The target is a PIN-like domain-containing protein.

Target sequence: MKTQVILVDWENVQPELLPALDLEGTKLLVFIGPHQTKLPFPLVEAVQKLGERAQYVKVSKQGKDALDMHIAFHVGRLSVQMADVYFHIIAKDTDYDPLITHLKDQKIGAAKWPDLASIPVLKRASAKTLKEQIEATKEWLHERKVNRPKTLKTLTNSLKTSAFAGRLTDEEIGALLEGLKDRQLIVIQGQKIEYPGELNT

Starting minibinder sequence: SRLERMMEEFYERLRSGEAKDPEDAFYEFRDEAYDYIERENFFLGEVNEELEREWLAVVAEGKRRGERIAREVRRRS

Predicted starting complex, target first:
Amino acid sequence: MKTQVILVDWENVQPELLPALDLEGTKLLVFIGPHQTKLPFPLVEAVQKLGERAQYVKVSKQGKDALDMHIAFHVGRLSVQMADVYFHIIAKDTDYDPLITHLKDQKIGAAKWPDLASIPVLKRASAKTLKEQIEATKEWLHERKVNRPKTLKTLTNSLKTSAFAGRLTDEEIGALLEGLKDRQLIVIQGQKIEYPGELNT
Amino acid sequence: SRLERMMEEFYERLRSGEAKDPEDAFYEFRDEAYDYIERENFFLGEVNEELEREWLAVVAEGKRRGERIAREVRRRS
């Protein structure tokens, strides 16, 4: 699996942090502007939980677009140092669009997002109630189309490890499966799973 | 490749008799292989057509050769 490197332009946007940031294979770099001297506790807590997979990059020199240049430098360096990487720039403006286009032309995976919740797996993994989890599963199954799991074992594992990124307990996965069955979103026949056509609408 | 290693593991499950139902074992391999490419390439909601094509090719080969292996195992008993 590609290493996911999340680069937050904290000067441009201070996104809401998500519990799912601690996903395995995720690295976090938070770029701090020269005049930002206070950080909210949720950010500090998230960075601390990640340990060596996270760091702050303090931009000490003032100048037009100095933080953007530091992001571009780190992306360039990491793209050479890491064999298999995908970059996520968290920012709301268009200043990074030329960088994203250039990286894609070089066959380097990259995307820009206005916040962390716009990243699909992070959004799904942040669903807390059974209702939210059922809706997230409907969307996930809809996107998989003909590639939906065919066995109870693999549906259970895919929900746990892929759809919800390990954020749900076995008990929560069990309740989710029952909720899907009760709503006729899945049909369980022994070890086989069938999907009614309603997911295609 | 990772997908080829998963296919070889599926063949070994058939040869060893660990897989009691060859059809179920095939779908488990197919589904696990798709989970692997989903985690590699769908993290951002993007479709990587090259990896989808690789998955299709590996699954087709796994089905054809897996059916042959299952027949050979049955003859052995």

All structures and outcomes described here are computed predictions, and none has been measured experimentally.

## R39I+F43Y

In the starting design, the first baseline, R39 on helix 2 hydrogen-bonds to target T161 and rests against S162. The binder's loop residue F43 lies among target Q4, H88, I119 and V121. The R39I+F43Y mutant's predicted engagement with the target fades. I39 only grazes target S162, while Y43 keeps target Q4 but exchanges its other partners for Y86. Either the lost hydrogen bond or the lost hydrophobic packing could be responsible.

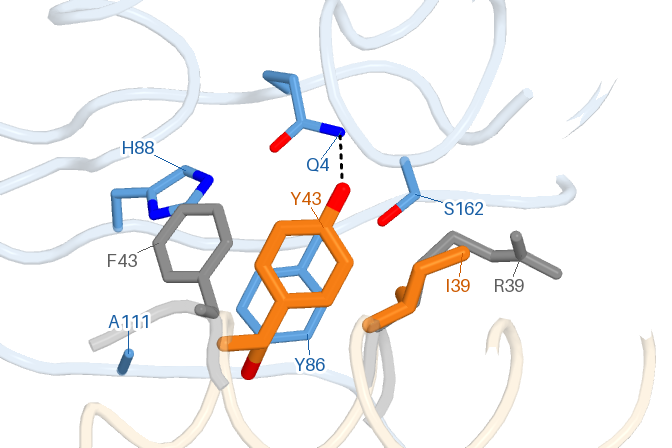
R39I+F43Y near target Q4, Y86, H88 and S162, with the old binder laid onto the new pose, old side chains gray, new ones orange and target residues blue. Dashes in these pictures mark polar contacts in a single prediction; a bond that most other predictions lack is treated as absent in the text.

## L44R

L44, in the binder's loop, leans on target Y86. If L44R is tested, it is expected to come out about level with the baseline. Arginine preserves that contact, probably through its aliphatic stem, although it brings a positive charge near target K2. The baseline keeps leucine.

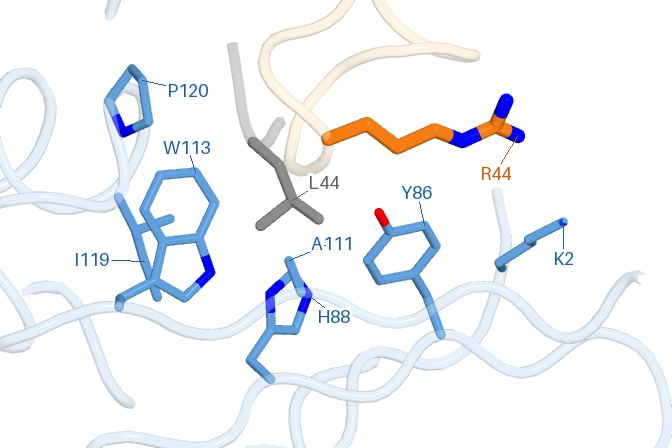
L44R beside target K2, Y86 and H88.

## E40K+E52M

E40 on helix 2 hydrogen-bonds to the backbone of target M1 and sits near the target's acidic D84, while E52 on helix 3 brushes target N147. With E40K+E52M, predicted binding goes up, and this mutant becomes the baseline. K40 merely skims target K2, and M52 has no stable target contact. Relief of charge repulsion is a plausible reason, but a salt bridge also appears between binder D21 and target K192, and neither change is examined alone.

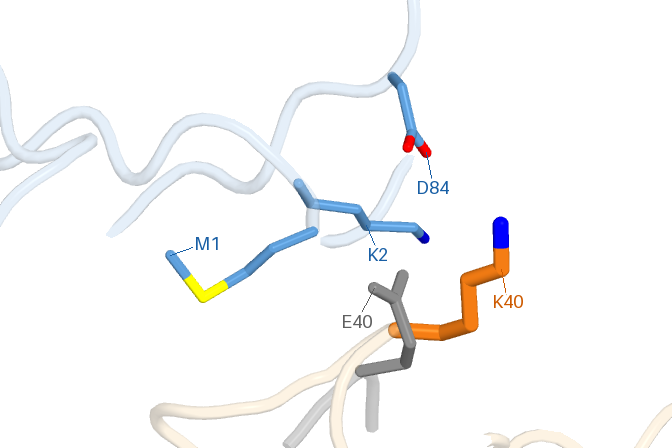
E40K with target M1, K2 and D84.

## D31N+F42M

D31 on helix 2 sits against target P149 and T154, hydrogen-bonding to that threonine and to the target's K150 backbone. In the loop, F42 touches target M1, V121 and A165. The computed verdict on D31N+F42M is reduced binding, so neither change is kept. N31 bonds instead to target R144 and S158, and M42 retains only target V121. The neutral amide may suit the original site less well than a carboxylate, though thinner loop packing could also contribute.

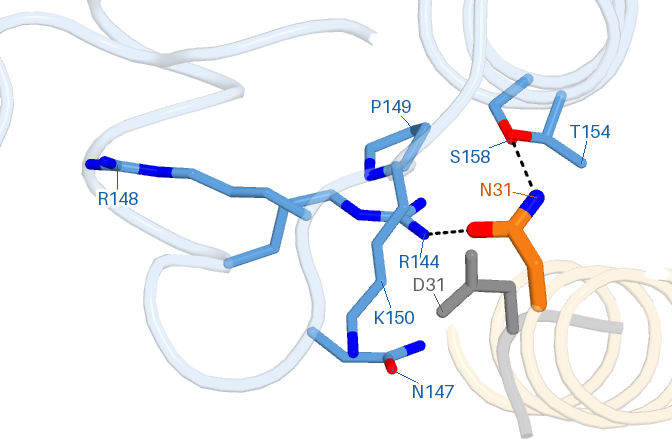
D31N among target R144, K150, T154 and S158.

## D24I

D24 on helix 2 forms a salt bridge with target K192. The D24I mutant's modelled engagement with the target intensifies, and the change is carried forward. Isoleucine nestles against target T151, Q191 and K192. Covering the nonpolar portions of these polar residues appears to be worth more than the ion pair, even though binder D21 and E28 also lose their salt bridges.

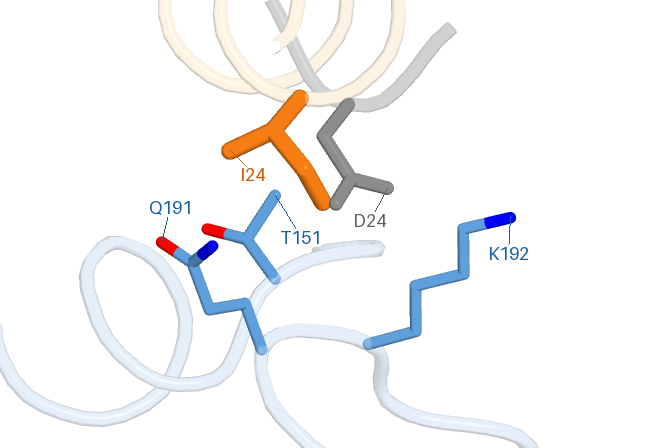
D24I against target T151, Q191 and K192.

## K40L+F43M

K40 on helix 2 has only a glancing contact with target K2, whereas F43 in the loop engages target Q4, H88, I119 and V121. If tested, K40L+F43M is predicted to fall far behind the baseline, which stands. L40 finds no lasting partner, and M43 contacts target Y86 in place of the original patch. Loss of the aromatic ring's packing is the likelier cause, although the two changes are not separated.

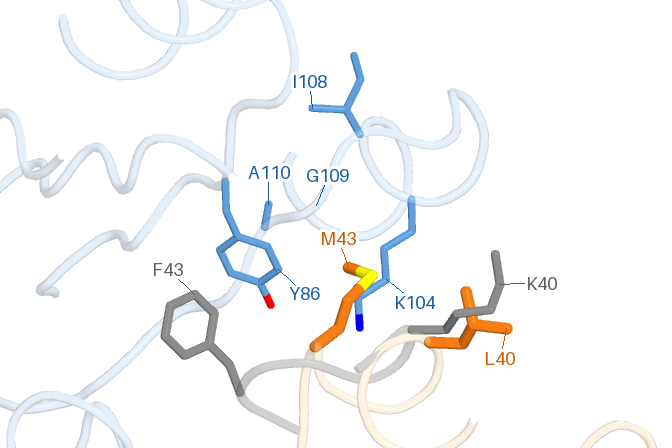
K40L+F43M with target Y86, K104 and I108, the old binder laid onto the new pose.

## D31Q

This change lengthens and neutralizes the helix 2 aspartate that bonds to the target's T154 and K150 backbone. What happens to predicted binding with D31Q is that it drops steeply, and aspartate stays. The mutant cannot be placed reliably on the target. Since the change stands alone, it suggests that this site needs the short reach of aspartate, its charge, or both.

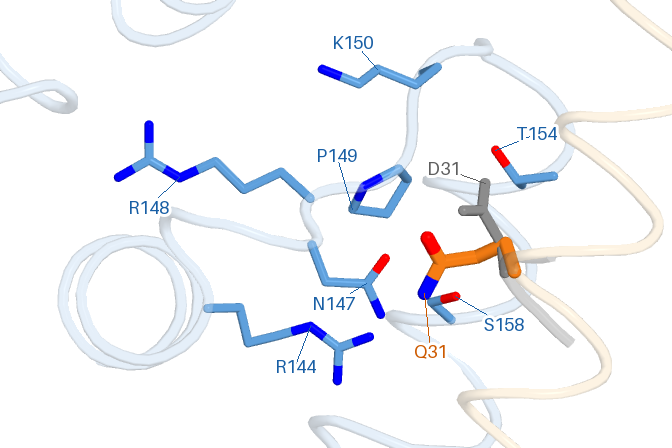
D31Q with target P149, K150 and T154.

## E32I+D35L+E38Q

On helix 2, E32 lightly touches target K153 and T154. Binder D35 and E38 both form salt bridges with target R144, and they hydrogen-bond to target S158 and S162 respectively. The verdict on E32I+D35L+E38Q is greatly reduced predicted binding, leaving the baseline in place. No dependable bound arrangement emerges. Removing both acidic partners of target R144 is a plausible cause, but the effect cannot be assigned to one change.

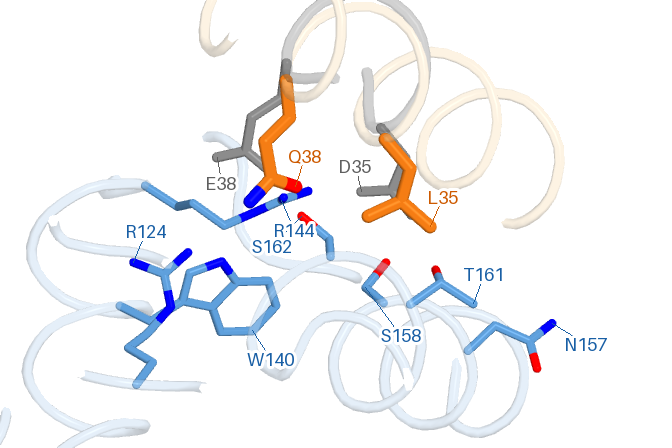
D35L and E38Q near target R144, S158 and S162, with the mutant laid onto the baseline pose.

## I24R+D35N+F42M

On helix 2, I24 covers target T151, Q191 and K192, and D35 bonds to target R144 and S158. F42 in the loop touches target V121. The I24R+D35N+F42M mutant's predicted engagement fades sharply, and it is set aside. Its position is too uncertain to assign contacts. Arginine may be repelled by target K192, and asparagine cannot supply the charge for a salt bridge to target R144.

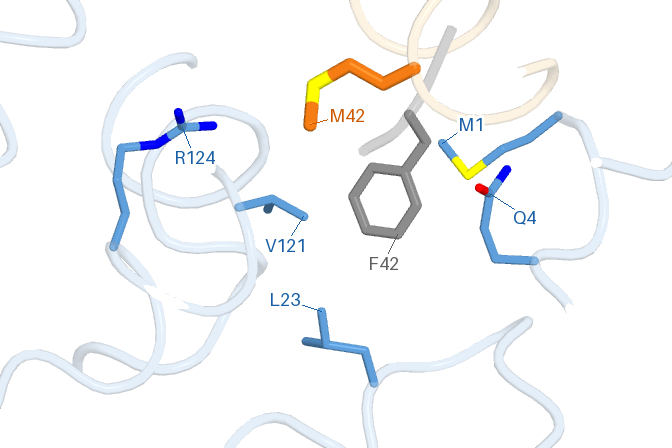
F42M near target M1 and V121, with the mutant superposed on the baseline pose.

## E4R+F42L

E4 on helix 1 makes no persistent target contact, and the loop's F42 rests on target V121. If E4R+F42L is tested, it is expected to come out ahead, so it becomes the baseline. L42 reaches both V121 and S162 of the target, while binder F43 gains target T26 and binder E38 moves its hydrogen bond from target S162 to W140. Leucine may let the loop settle more closely. R4 still lacks a partner, but a longer-range charge effect cannot be excluded.

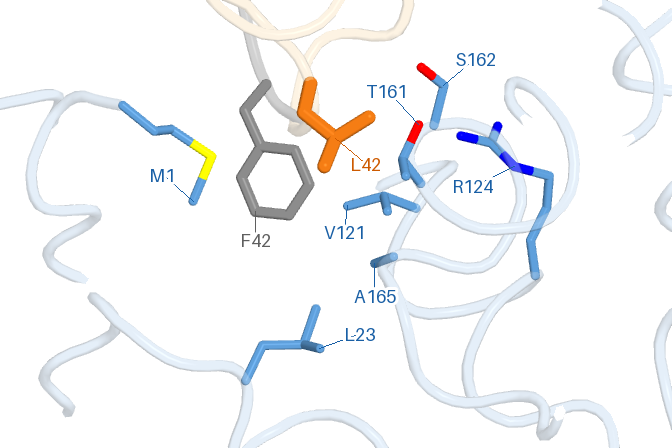
F42L among target M1, V121 and S162.

## Y34I

Y34 on helix 2 lies against target R144 and N147. With Y34I, computed binding goes down markedly, and tyrosine is retained. I34 touches only target N147, and binder W55 on helix 3 loses its own contact with that residue. The broad ring probably offers the target arginine a surface that a shorter, branched side chain cannot.

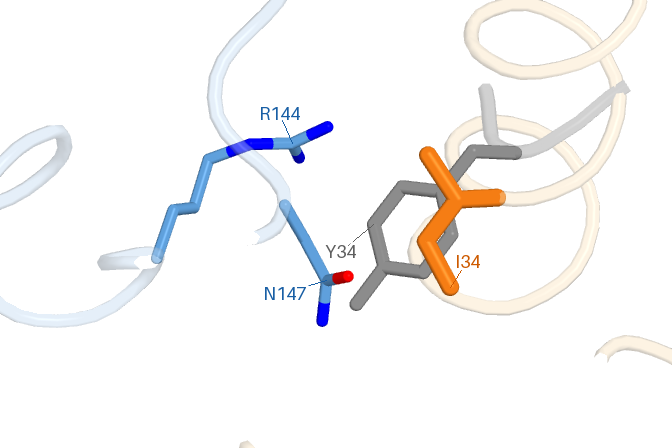
Y34I beside target R144 and N147.

## Y27W+E38Y+N48E

On helix 2, Y27 contacts target K150, while E38 hydrogen-bonds to target W140 and pairs with R144. The binder's loop residue N48 has no regular partner. The predicted verdict on Y27W+E38Y+N48E is improved binding, and all three changes enter the baseline. W27 stays on target K150, Y38 meets target S162, and E48 grazes target K2. The larger indole may cover the lysine better, though no change is isolated. The polar contacts of E38 appear dispensable in this combination.

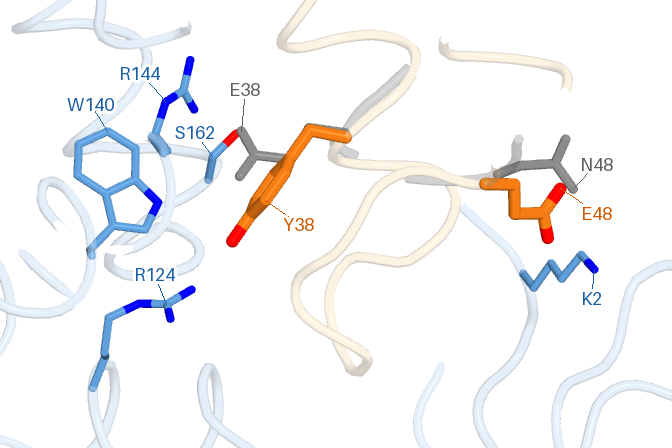
E38Y and N48E with target K2, W140, R144 and S162.

## W27E+D31I+F43Y

On helix 2, W27 lies along target K150, and D31 bonds to that residue's backbone and to target T154. The loop's F43 now contacts target Q4, I6, L23, H88, I119, V121 and L122. The W27E+D31I+F43Y mutant's engagement is predicted to fade, so the baseline holds. E27 scarcely reaches the target, and I31 touches target N147, P149 and T154 without hydrogen bonds. Y43 keeps most of its packing and bonds to target T26, which suggests that the helix changes carry more of the cost.

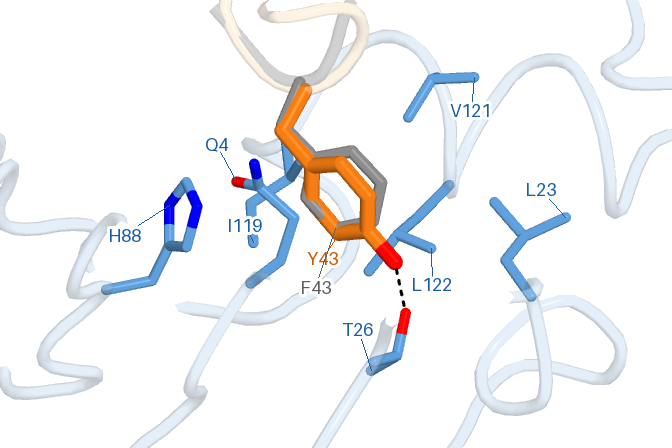
F43Y among target Q4, L23, T26, H88, I119, V121 and L122.

## I24Q+E28Y

I24 and E28, a turn apart on helix 2, share target T151. The first also touches target Q191 and K192, and the second target T154. If tested, I24Q+E28Y is expected to trail the baseline by a wide margin, and it is not adopted. No trustworthy complex is obtained. Glutamine may give up useful nonpolar packing, or tyrosine may crowd the target threonines.

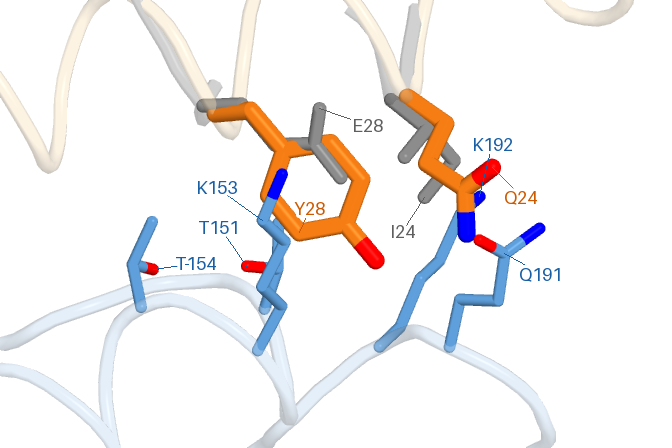
I24Q+E28Y near target T151, T154, Q191 and K192, with the mutant laid onto the baseline pose.

## D31R+Y34S+L42S

On helix 2, D31 bonds to target K150 and T154, and Y34 rests on target R144 and N147. L42 in the loop contacts target M1, V121 and S162. The computed verdict on D31R+Y34S+L42S is severely reduced binding, and the baseline is unchanged. The binder's placement is unresolved. Arginine probably suits this basic region poorly, and the serines remove much of the packing surface.

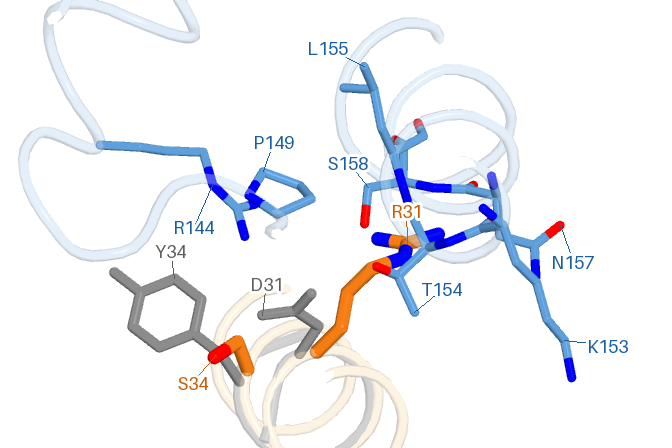
D31R and Y34S near target R144, P149 and T154, with the mutant superposed on the baseline pose.

## The preferred design and its interface

The best design overall is E4R+D24I+Y27W+E38Y+E40K+F42L+N48E+E52M, which is predicted to bind far better than the start.

Final sequence: SRLRRMMEEFYERLRSGEAKDPEIAFWEFRDEAYDYIYRKNLFLGEVEEELMREWLAVVAEGKRRGERIAREVRRRS

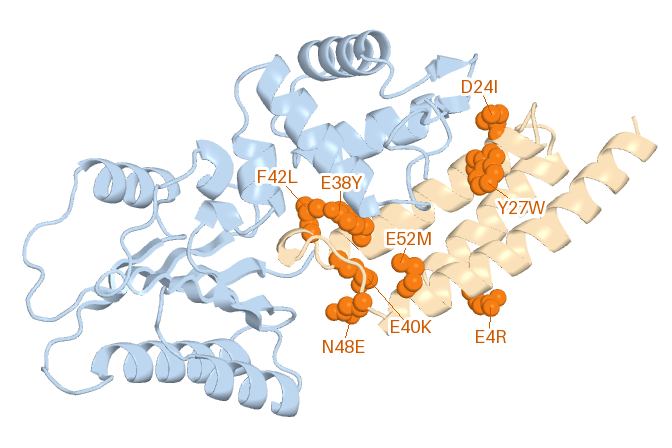
The final complex, with the target pale blue, the binder pale orange and side chains that differ from the start as orange spheres.

The predictions favor an interface carried by binder helix 2 and the following loop. Single changes give the firmest support to a nonpolar isoleucine at 24 against target T151, Q191 and K192, an aspartate at 31 bonded to target K150 and T154, and an aromatic tyrosine at 34 against target R144 and N147.

Combined changes suggest, less certainly, an acid at binder position 35 for target R144, phenylalanine at 43 for the hydrophobic patch around target I119 and V121, leucine at 42, and aromatic rings at 27 and 38. Position 44 accepts leucine or arginine. The predictions disfavor replacing D31 or removing the ring at 34, and probably also neutralizing D35, placing a polar residue at 24, or setting an acid at 40 near target D84.